The target was an AAA+ ATPase domain-containing protein from Macrostomum lignano.

Target sequence: MPCSSRFCTRQLWLKTMQSYSDSKISCKVFDSRLRMGGCMMVSGPSRAGKSTFCLRLLSQRLLLFDQPPKRMIWYHGCPQPELHATLRRLGVQVCEGLSNLDLQPHDLIVIDDLLDEAAASRELRHLFTREAHHKPCFVILITQNLFFKGREWRTISINCTYIVLFNNPRDASAVQALSQQCFPKRRTLLVELMDRLVRDGDQRYLLLDFHPASPHELRLRPIFSPMRPRSEFIYKNGSVSALS

Starting minibinder sequence: MEKITIEEFMERMVEEAKKAGVEVDVRREAKNKVVLIFFPKRTPRLAYIIEMSEEDALEMYEKLAENLKEVYGNQ

In silico complex, binder last:
């Protein structure tokens, strides 16, 4: 039977690639969707677009999560009428304050302008440290800082699965420190990528994926598009160290 | 005809994949290793990560080009 050019080309390319993946060539398949039970820190300066990012993430939840959340709750410390109205139209419950958390499996919660209350919450600390696997909730913490002092914050920050990092020109030293911790072979990588994103204007943030199952090749990636422009940085690094 | 360099391979793989409707990221890591990363359009959240030697990468390119000639030969 005749095959359309779209059919034959795509099938042939995939067969050729698959043929090599079955030989001595190493092949991995990675599901890049966000994993329920994770913790995401969305970090950047005021008005960087953090709330818009979170809104977009929730609106596309069926495509972006491995197990889409059943219930979504946005906790806030400060009223934002237009944002909160839009969230309610998406089916997101909007609550002032963080008291009386009643988290159910597959809940997604956003904590906006309530970081002190979150750090004091025994329920959140317990969820982050021991029970994410048994009660897979997804927690999003919106913050202006990458690093906090305090024992409670260390517990939360160590268990963060994802960091969404917005450009912050006034906090370059924190970004550099994170870069050195996460990419010891490429210590300036995050700073270089962030400068590139600002110059190119394609997107305003990077996803850092620290999930233990995630391959090192994809620890830095976009959320809403699977490729570009982050892949271009890695591609231009034809040798392991060539970005500088 | 001169054999292509690994840099030419990387550029041509991206172009050939684009013609086939597949977006691929081709990276060079450590001595003599090439990594291909692609997300299929039908499963855009599943990444395929393929690591091979430079010799195997060039052989794969020759096989890919041969397969495309068989499909898109003279009409």

All structures and binding effects described here were predicted by computation, and none was measured experimentally.

## Variant 1: R27W

Arg27, in the binder's first strand, hydrogen-bonded to the backbone of target Glu217 and packed against Ile234. Replacing it with tryptophan was predicted to boost binding, and this variant became the current lead. The binder shifted, and Trp27 lay against target Glu217, Ile234 and Lys236. The broad ring probably buried enough surface to outweigh the lost hydrogen bond.

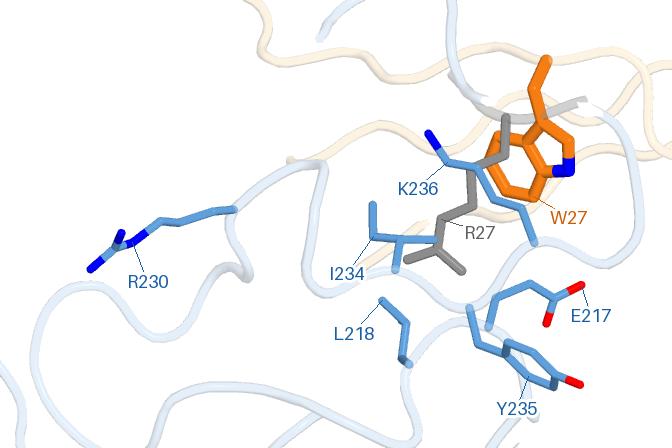
R27W near target Glu217, Ile234 and Lys236, with the old side chain gray, the new one orange and target residues blue. In every panel, a dashed line is a polar contact in that particular model; the text follows the consensus of the predictions, so the two can differ.

## Variant 2: E29L

Binder Glu29, on the same strand, touched target Asn237 and sat near the like-charged Glu217. Leucine here was predicted to diminish binding sharply. No reliable pose emerged, suggesting that the glutamate's contribution outweighed any repulsion.

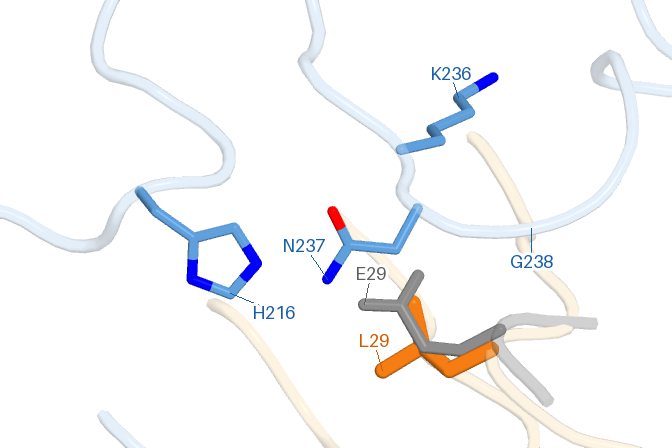
E29L superimposed on the lead's pose, near target Lys236 and Asn237.

## Variant 3: W27Q

Glutamine replaced the binder tryptophan that rested on target Glu217, Ile234 and Lys236. Predicted binding fell steeply. Gln27 held no lasting contact, and two nearby salt bridges to the target disappeared. A smaller, polar side chain apparently could not replace the ring's surface.

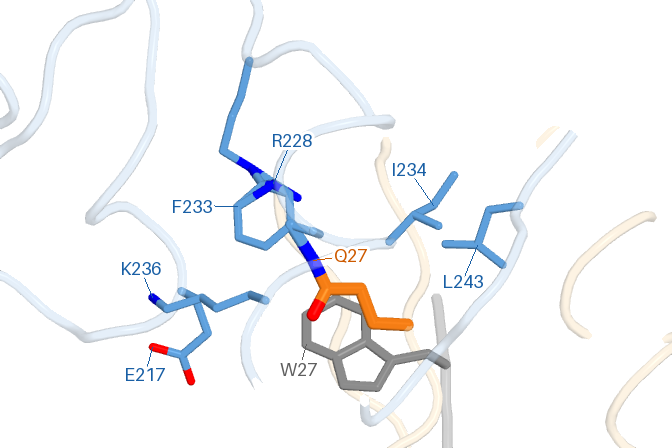
W27Q near target Glu217, Ile234 and Lys236.

## Variant 4: E23R

Glu23, in a binder loop, formed a salt bridge with target Arg228. Reversing its charge was predicted to diminish binding. Arg23 packed on target Pro229 and hydrogen-bonded to its backbone, which seemingly did not repay the loss of the charge pair.

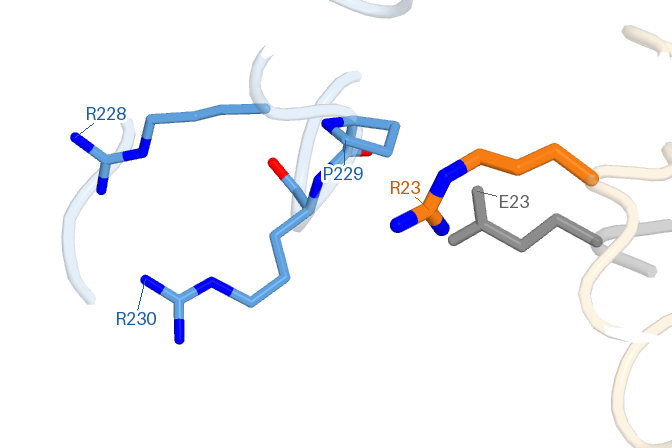
E23R near target Arg228 and Pro229.

## Variant 5: A20L

Ala20, in the binder's first helix, touched target Thr9 and Trp13. With leucine, predicted binding was essentially unchanged, and the lead was retained. Leu20 met the same two residues, so the site seemed to tolerate extra bulk without rewarding it.

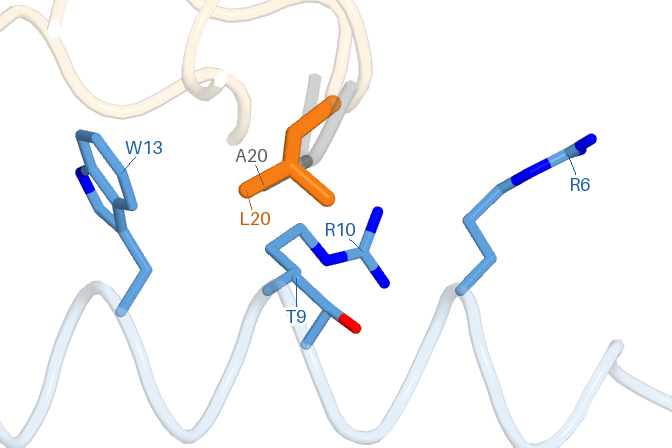
A20L near target Thr9 and Trp13.

## Variant 6: E29D

Binder Glu29, beside target Asn237 and Glu217, was shortened to aspartate. This mutation was predicted to diminish binding greatly. Asp29 kept the charge but had no consistent target contact, implying that reach mattered too.

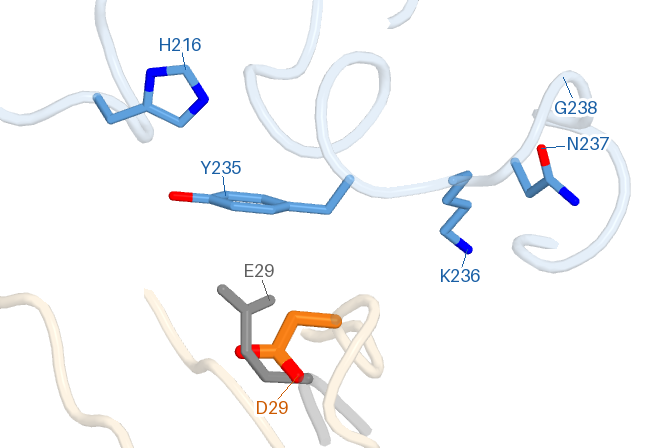
E29D near target Lys236 and Asn237.

## Variant 7: E29Y

Tyrosine was next substituted for binder Glu29, the neighbor of target Asn237. Again a large loss of binding was predicted, and the complex could not be modelled with confidence. The three substitutions together suggested a need for both glutamate's length and its charge, although its contacts did not show why.

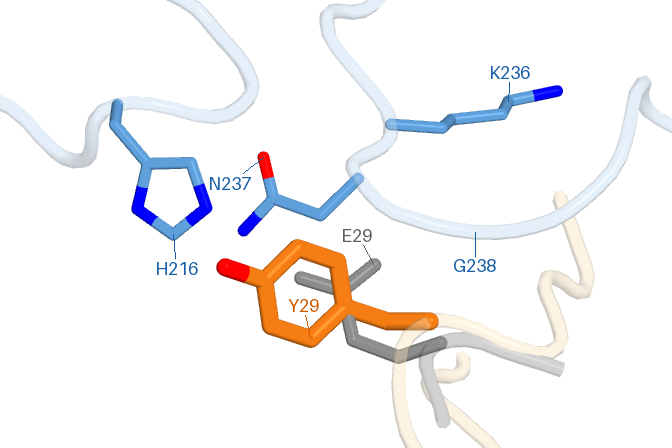
E29Y superimposed on the lead's pose, near target Lys236 and Asn237.

## Variant 8: W27F

Phenylalanine offered a smaller ring than binder Trp27, which spanned target Glu217, Ile234 and Lys236. The change was predicted to diminish binding, though less than glutamine had. The binder moved, and Phe27 only grazed target Glu217. Ring size, as well as aromatic character, appeared to count.

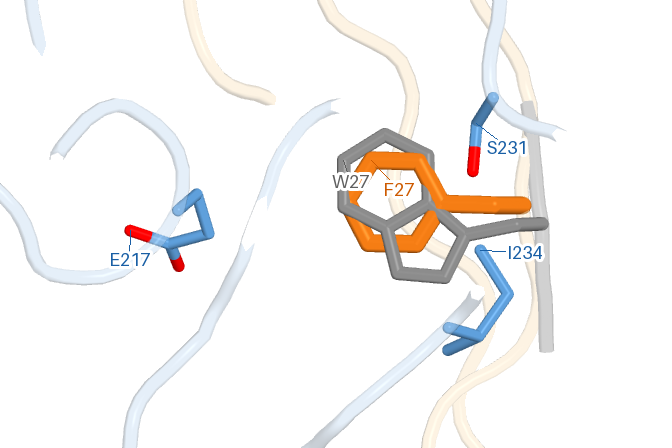
W27F near target Glu217 and Ile234, with the lead superimposed on the new pose.

## Variant 9: E16D

Glu16, in the binder's first helix, made only glancing contact with target Trp13. Shortening it to aspartate was predicted to diminish binding. The contact remained marginal and did not explain the result, but aspartate's lower helix propensity may have contributed.

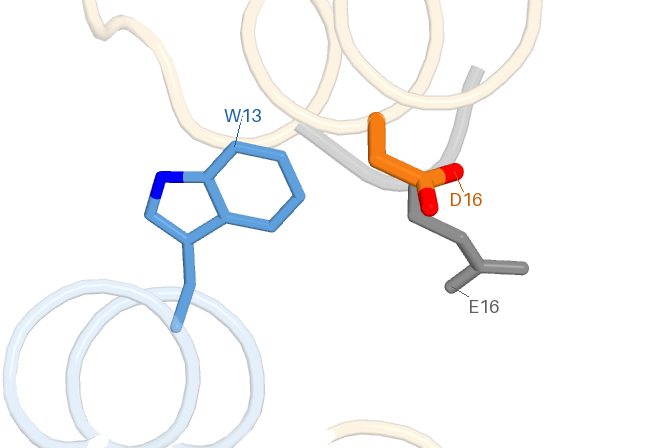
E16D beside target Trp13.

## Variant 10: K19Y

Lys19, on the same binder helix, brushed target Arg6. For tyrosine, the prediction was diminished binding. Tyr19 packed against target Arg6 and Thr9 and made a backbone hydrogen bond with Arg6, but binder Glu23 lost its salt bridge to target Arg228. Losses elsewhere may have outweighed the local gain.

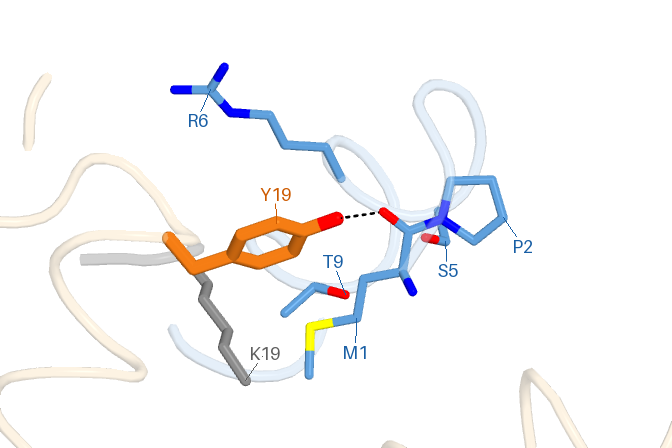
K19Y near target Arg6 and Thr9, with the lead superimposed on the new pose.

## Variant 11: A47V

Ala47, in the binder's third strand, paired backbone to backbone with target Phe30. Valine was predicted to diminish binding severely. It kept that pairing and packed on target Phe30 and Leu218, but the binder shifted, and its Asp25 and Trp27 left target Ile234. The branched side chain was probably too bulky for the original fit.

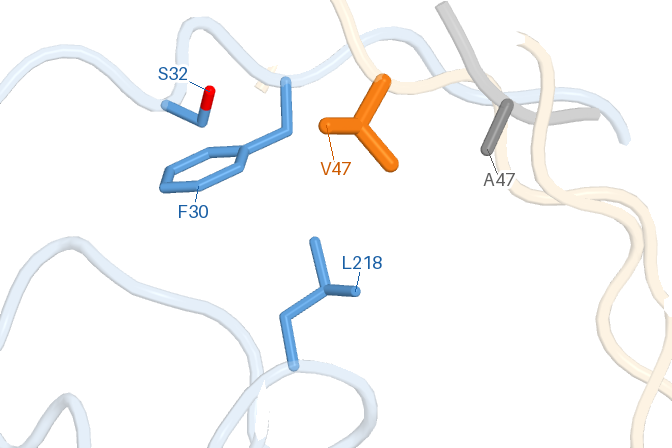
A47V near target Phe30 and Leu218.

## Variant 12: Y72S

Tyr72, in the binder's second helix, packed against target Ser4 and Thr9 and hydrogen-bonded to the latter. Serine in its place was predicted to diminish binding. Ser72 made no persistent contact, presumably because its hydroxyl could not reach as far and it had no ring to pack.

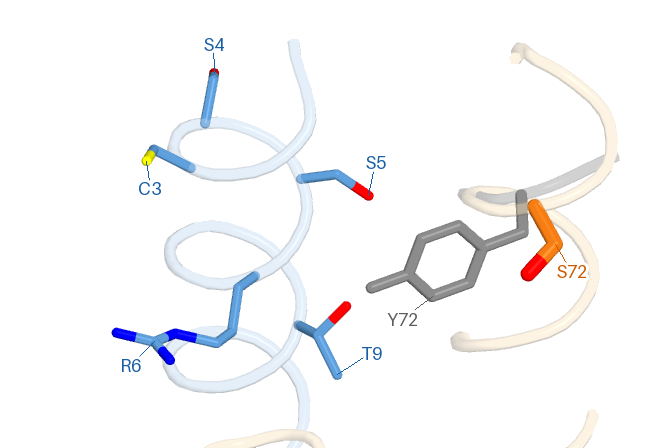
Y72S near target Ser4 and Thr9.

## Variant 13: F39M

Phe39, in a binder loop, lay against target Arg228 and Pro229. With methionine, predicted binding dropped substantially. The pose changed, placing Met39 on target Pro222 and Pro226 and breaking the salt bridge between binder Asp25 and target Lys236. Aromatic rings stack well on proline, and a flexible chain may have anchored this proline-rich loop less firmly.

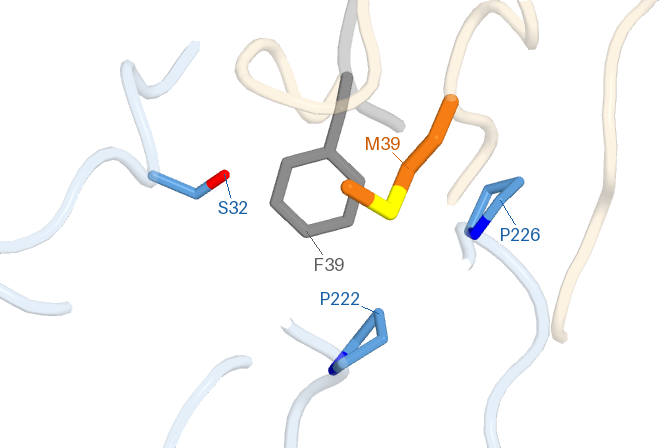
F39M near target Pro222 and Pro226, with the lead superimposed on the new pose.

## Variant 14: S53K

Ser53, in the loop after the binder's third strand, had no regular target partner. Lysine was predicted to boost binding, and the variant became the current lead, carrying R27W and S53K. Lys53 also lacked a partner, so direct contacts did not explain the gain. Elsewhere, binder Val24 and Asp25 engaged target Arg228, while Ala17 and Val24 released target Trp13.

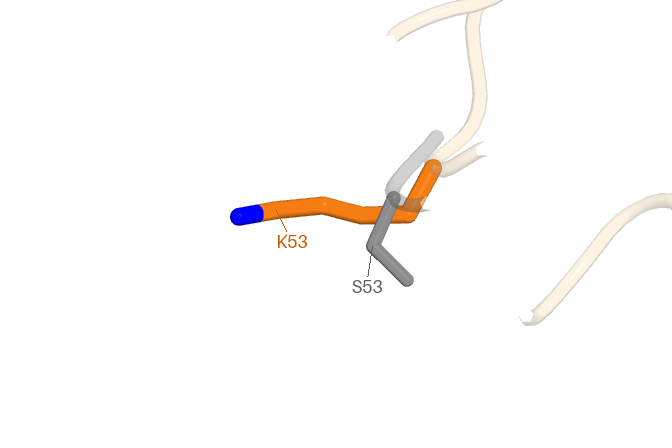
S53K, with no target residue close enough to be drawn.

## Variant 15: V24E

Val24, in the binder's first strand, made a backbone hydrogen bond with target Arg228. Glutamate here was predicted to diminish binding drastically. No dependable pose was found. Valine suits strands, and a charged replacement may have disturbed the binder's local structure.

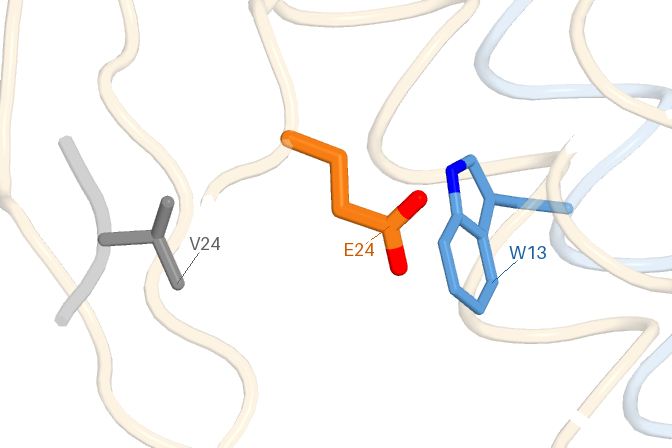
V24E superimposed on the lead's pose, near target Trp13.

## Variant 16: E51D

Glu51, in the binder's third strand, paired through its backbone with target Ser26. Shortening it to aspartate was predicted to boost binding, and E51D joined the current lead. The pairing survived, but the binder shifted: its Glu23 moved from target Arg228 to Ser225, its Asp25 hydrogen-bonded to the backbone of target Ser231, and its Trp27 met target Leu218. The gain may have come from this reseating, since Asp51 added no contact itself.

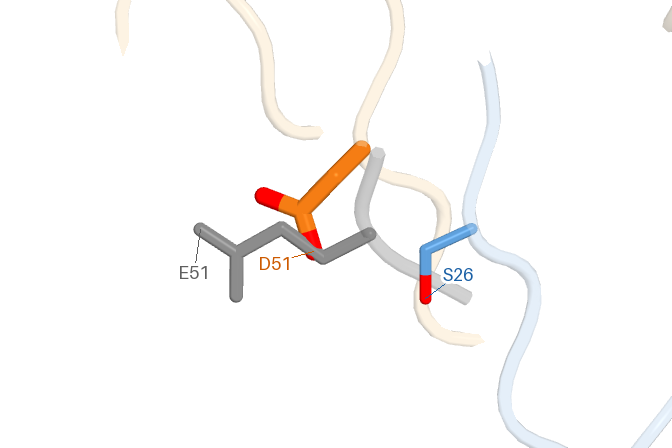
E51D beside target Ser26.

## Variant 17: A30S

Ala30, in the binder's first strand, had no sustained contact with the target. Serine left predicted binding about the same and was not carried forward. Ser30 found no partner either, consistent with a small side chain lying outside the interface.

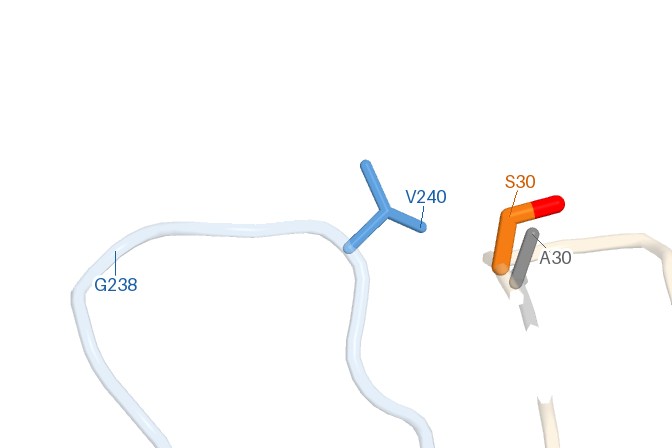
A30S near target Gly238 and Val240.

## The final design

The best design overall was variant 16, combining R27W, S53K and E51D. It was predicted to bind far better than the starting design, and its interface was modelled with confidence.

Final sequence: MEKITIEEFMERMVEEAKKAGVEVDVWREAKNKVVLIFFPKRTPRLAYIIDMKEEDALEMYEKLAENLKEVYGNQ

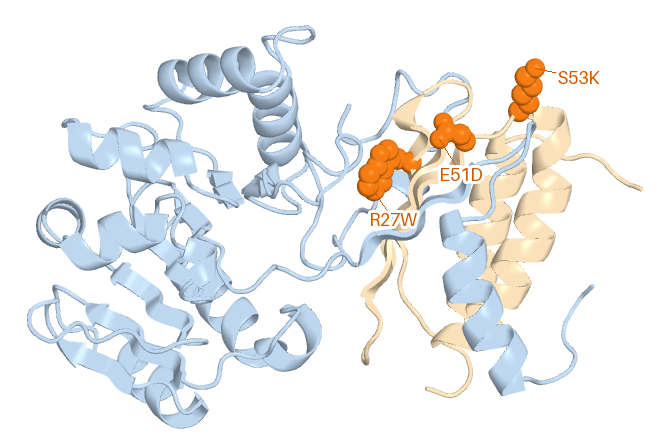
The final complex, with the target pale blue, the binder pale orange and the side chains that differ from the start as orange spheres.

## What the predictions favored

The interface centered on strand pairing: binder Arg45, Ala47, Ile49 and Asp51 made backbone hydrogen bonds with target Ser32, Phe30, Lys28 and Ser26, respectively. Along this strand, the predictions favored small alanine at 47 and aspartate over glutamate at 51, while Ile49 supplied hydrophobic packing against target Pro215 and Leu218.

Large aromatic side chains were preferred at binder positions 27 and 39. In the final model, Trp27 rested on target Leu218, and Phe39 covered the target loop from Pro222 to Pro226. The predictions also favored glutamate at binder positions 23 and 29, valine at 24 and lysine at 53. Binder Met52, Asp56 and Met60 packed around target Ile25, with Asp56 forming a salt bridge to target Lys24, though these positions were never varied.

The changes to avoid were shrinking the ring at 27, removing it at 39 or 72, replacing Glu29, adding bulk at 47, introducing a negative charge at 24 and reversing the charge at 23. In the binder's first helix, E16D and K19Y were also disfavored. Most of these preferences emerged before the final shift in pose, after which Tyr72, for example, no longer had a clear target contact. Throughout, a mutation's new contacts were a poor guide to predicted binding unless the rest of the interface was weighed with them.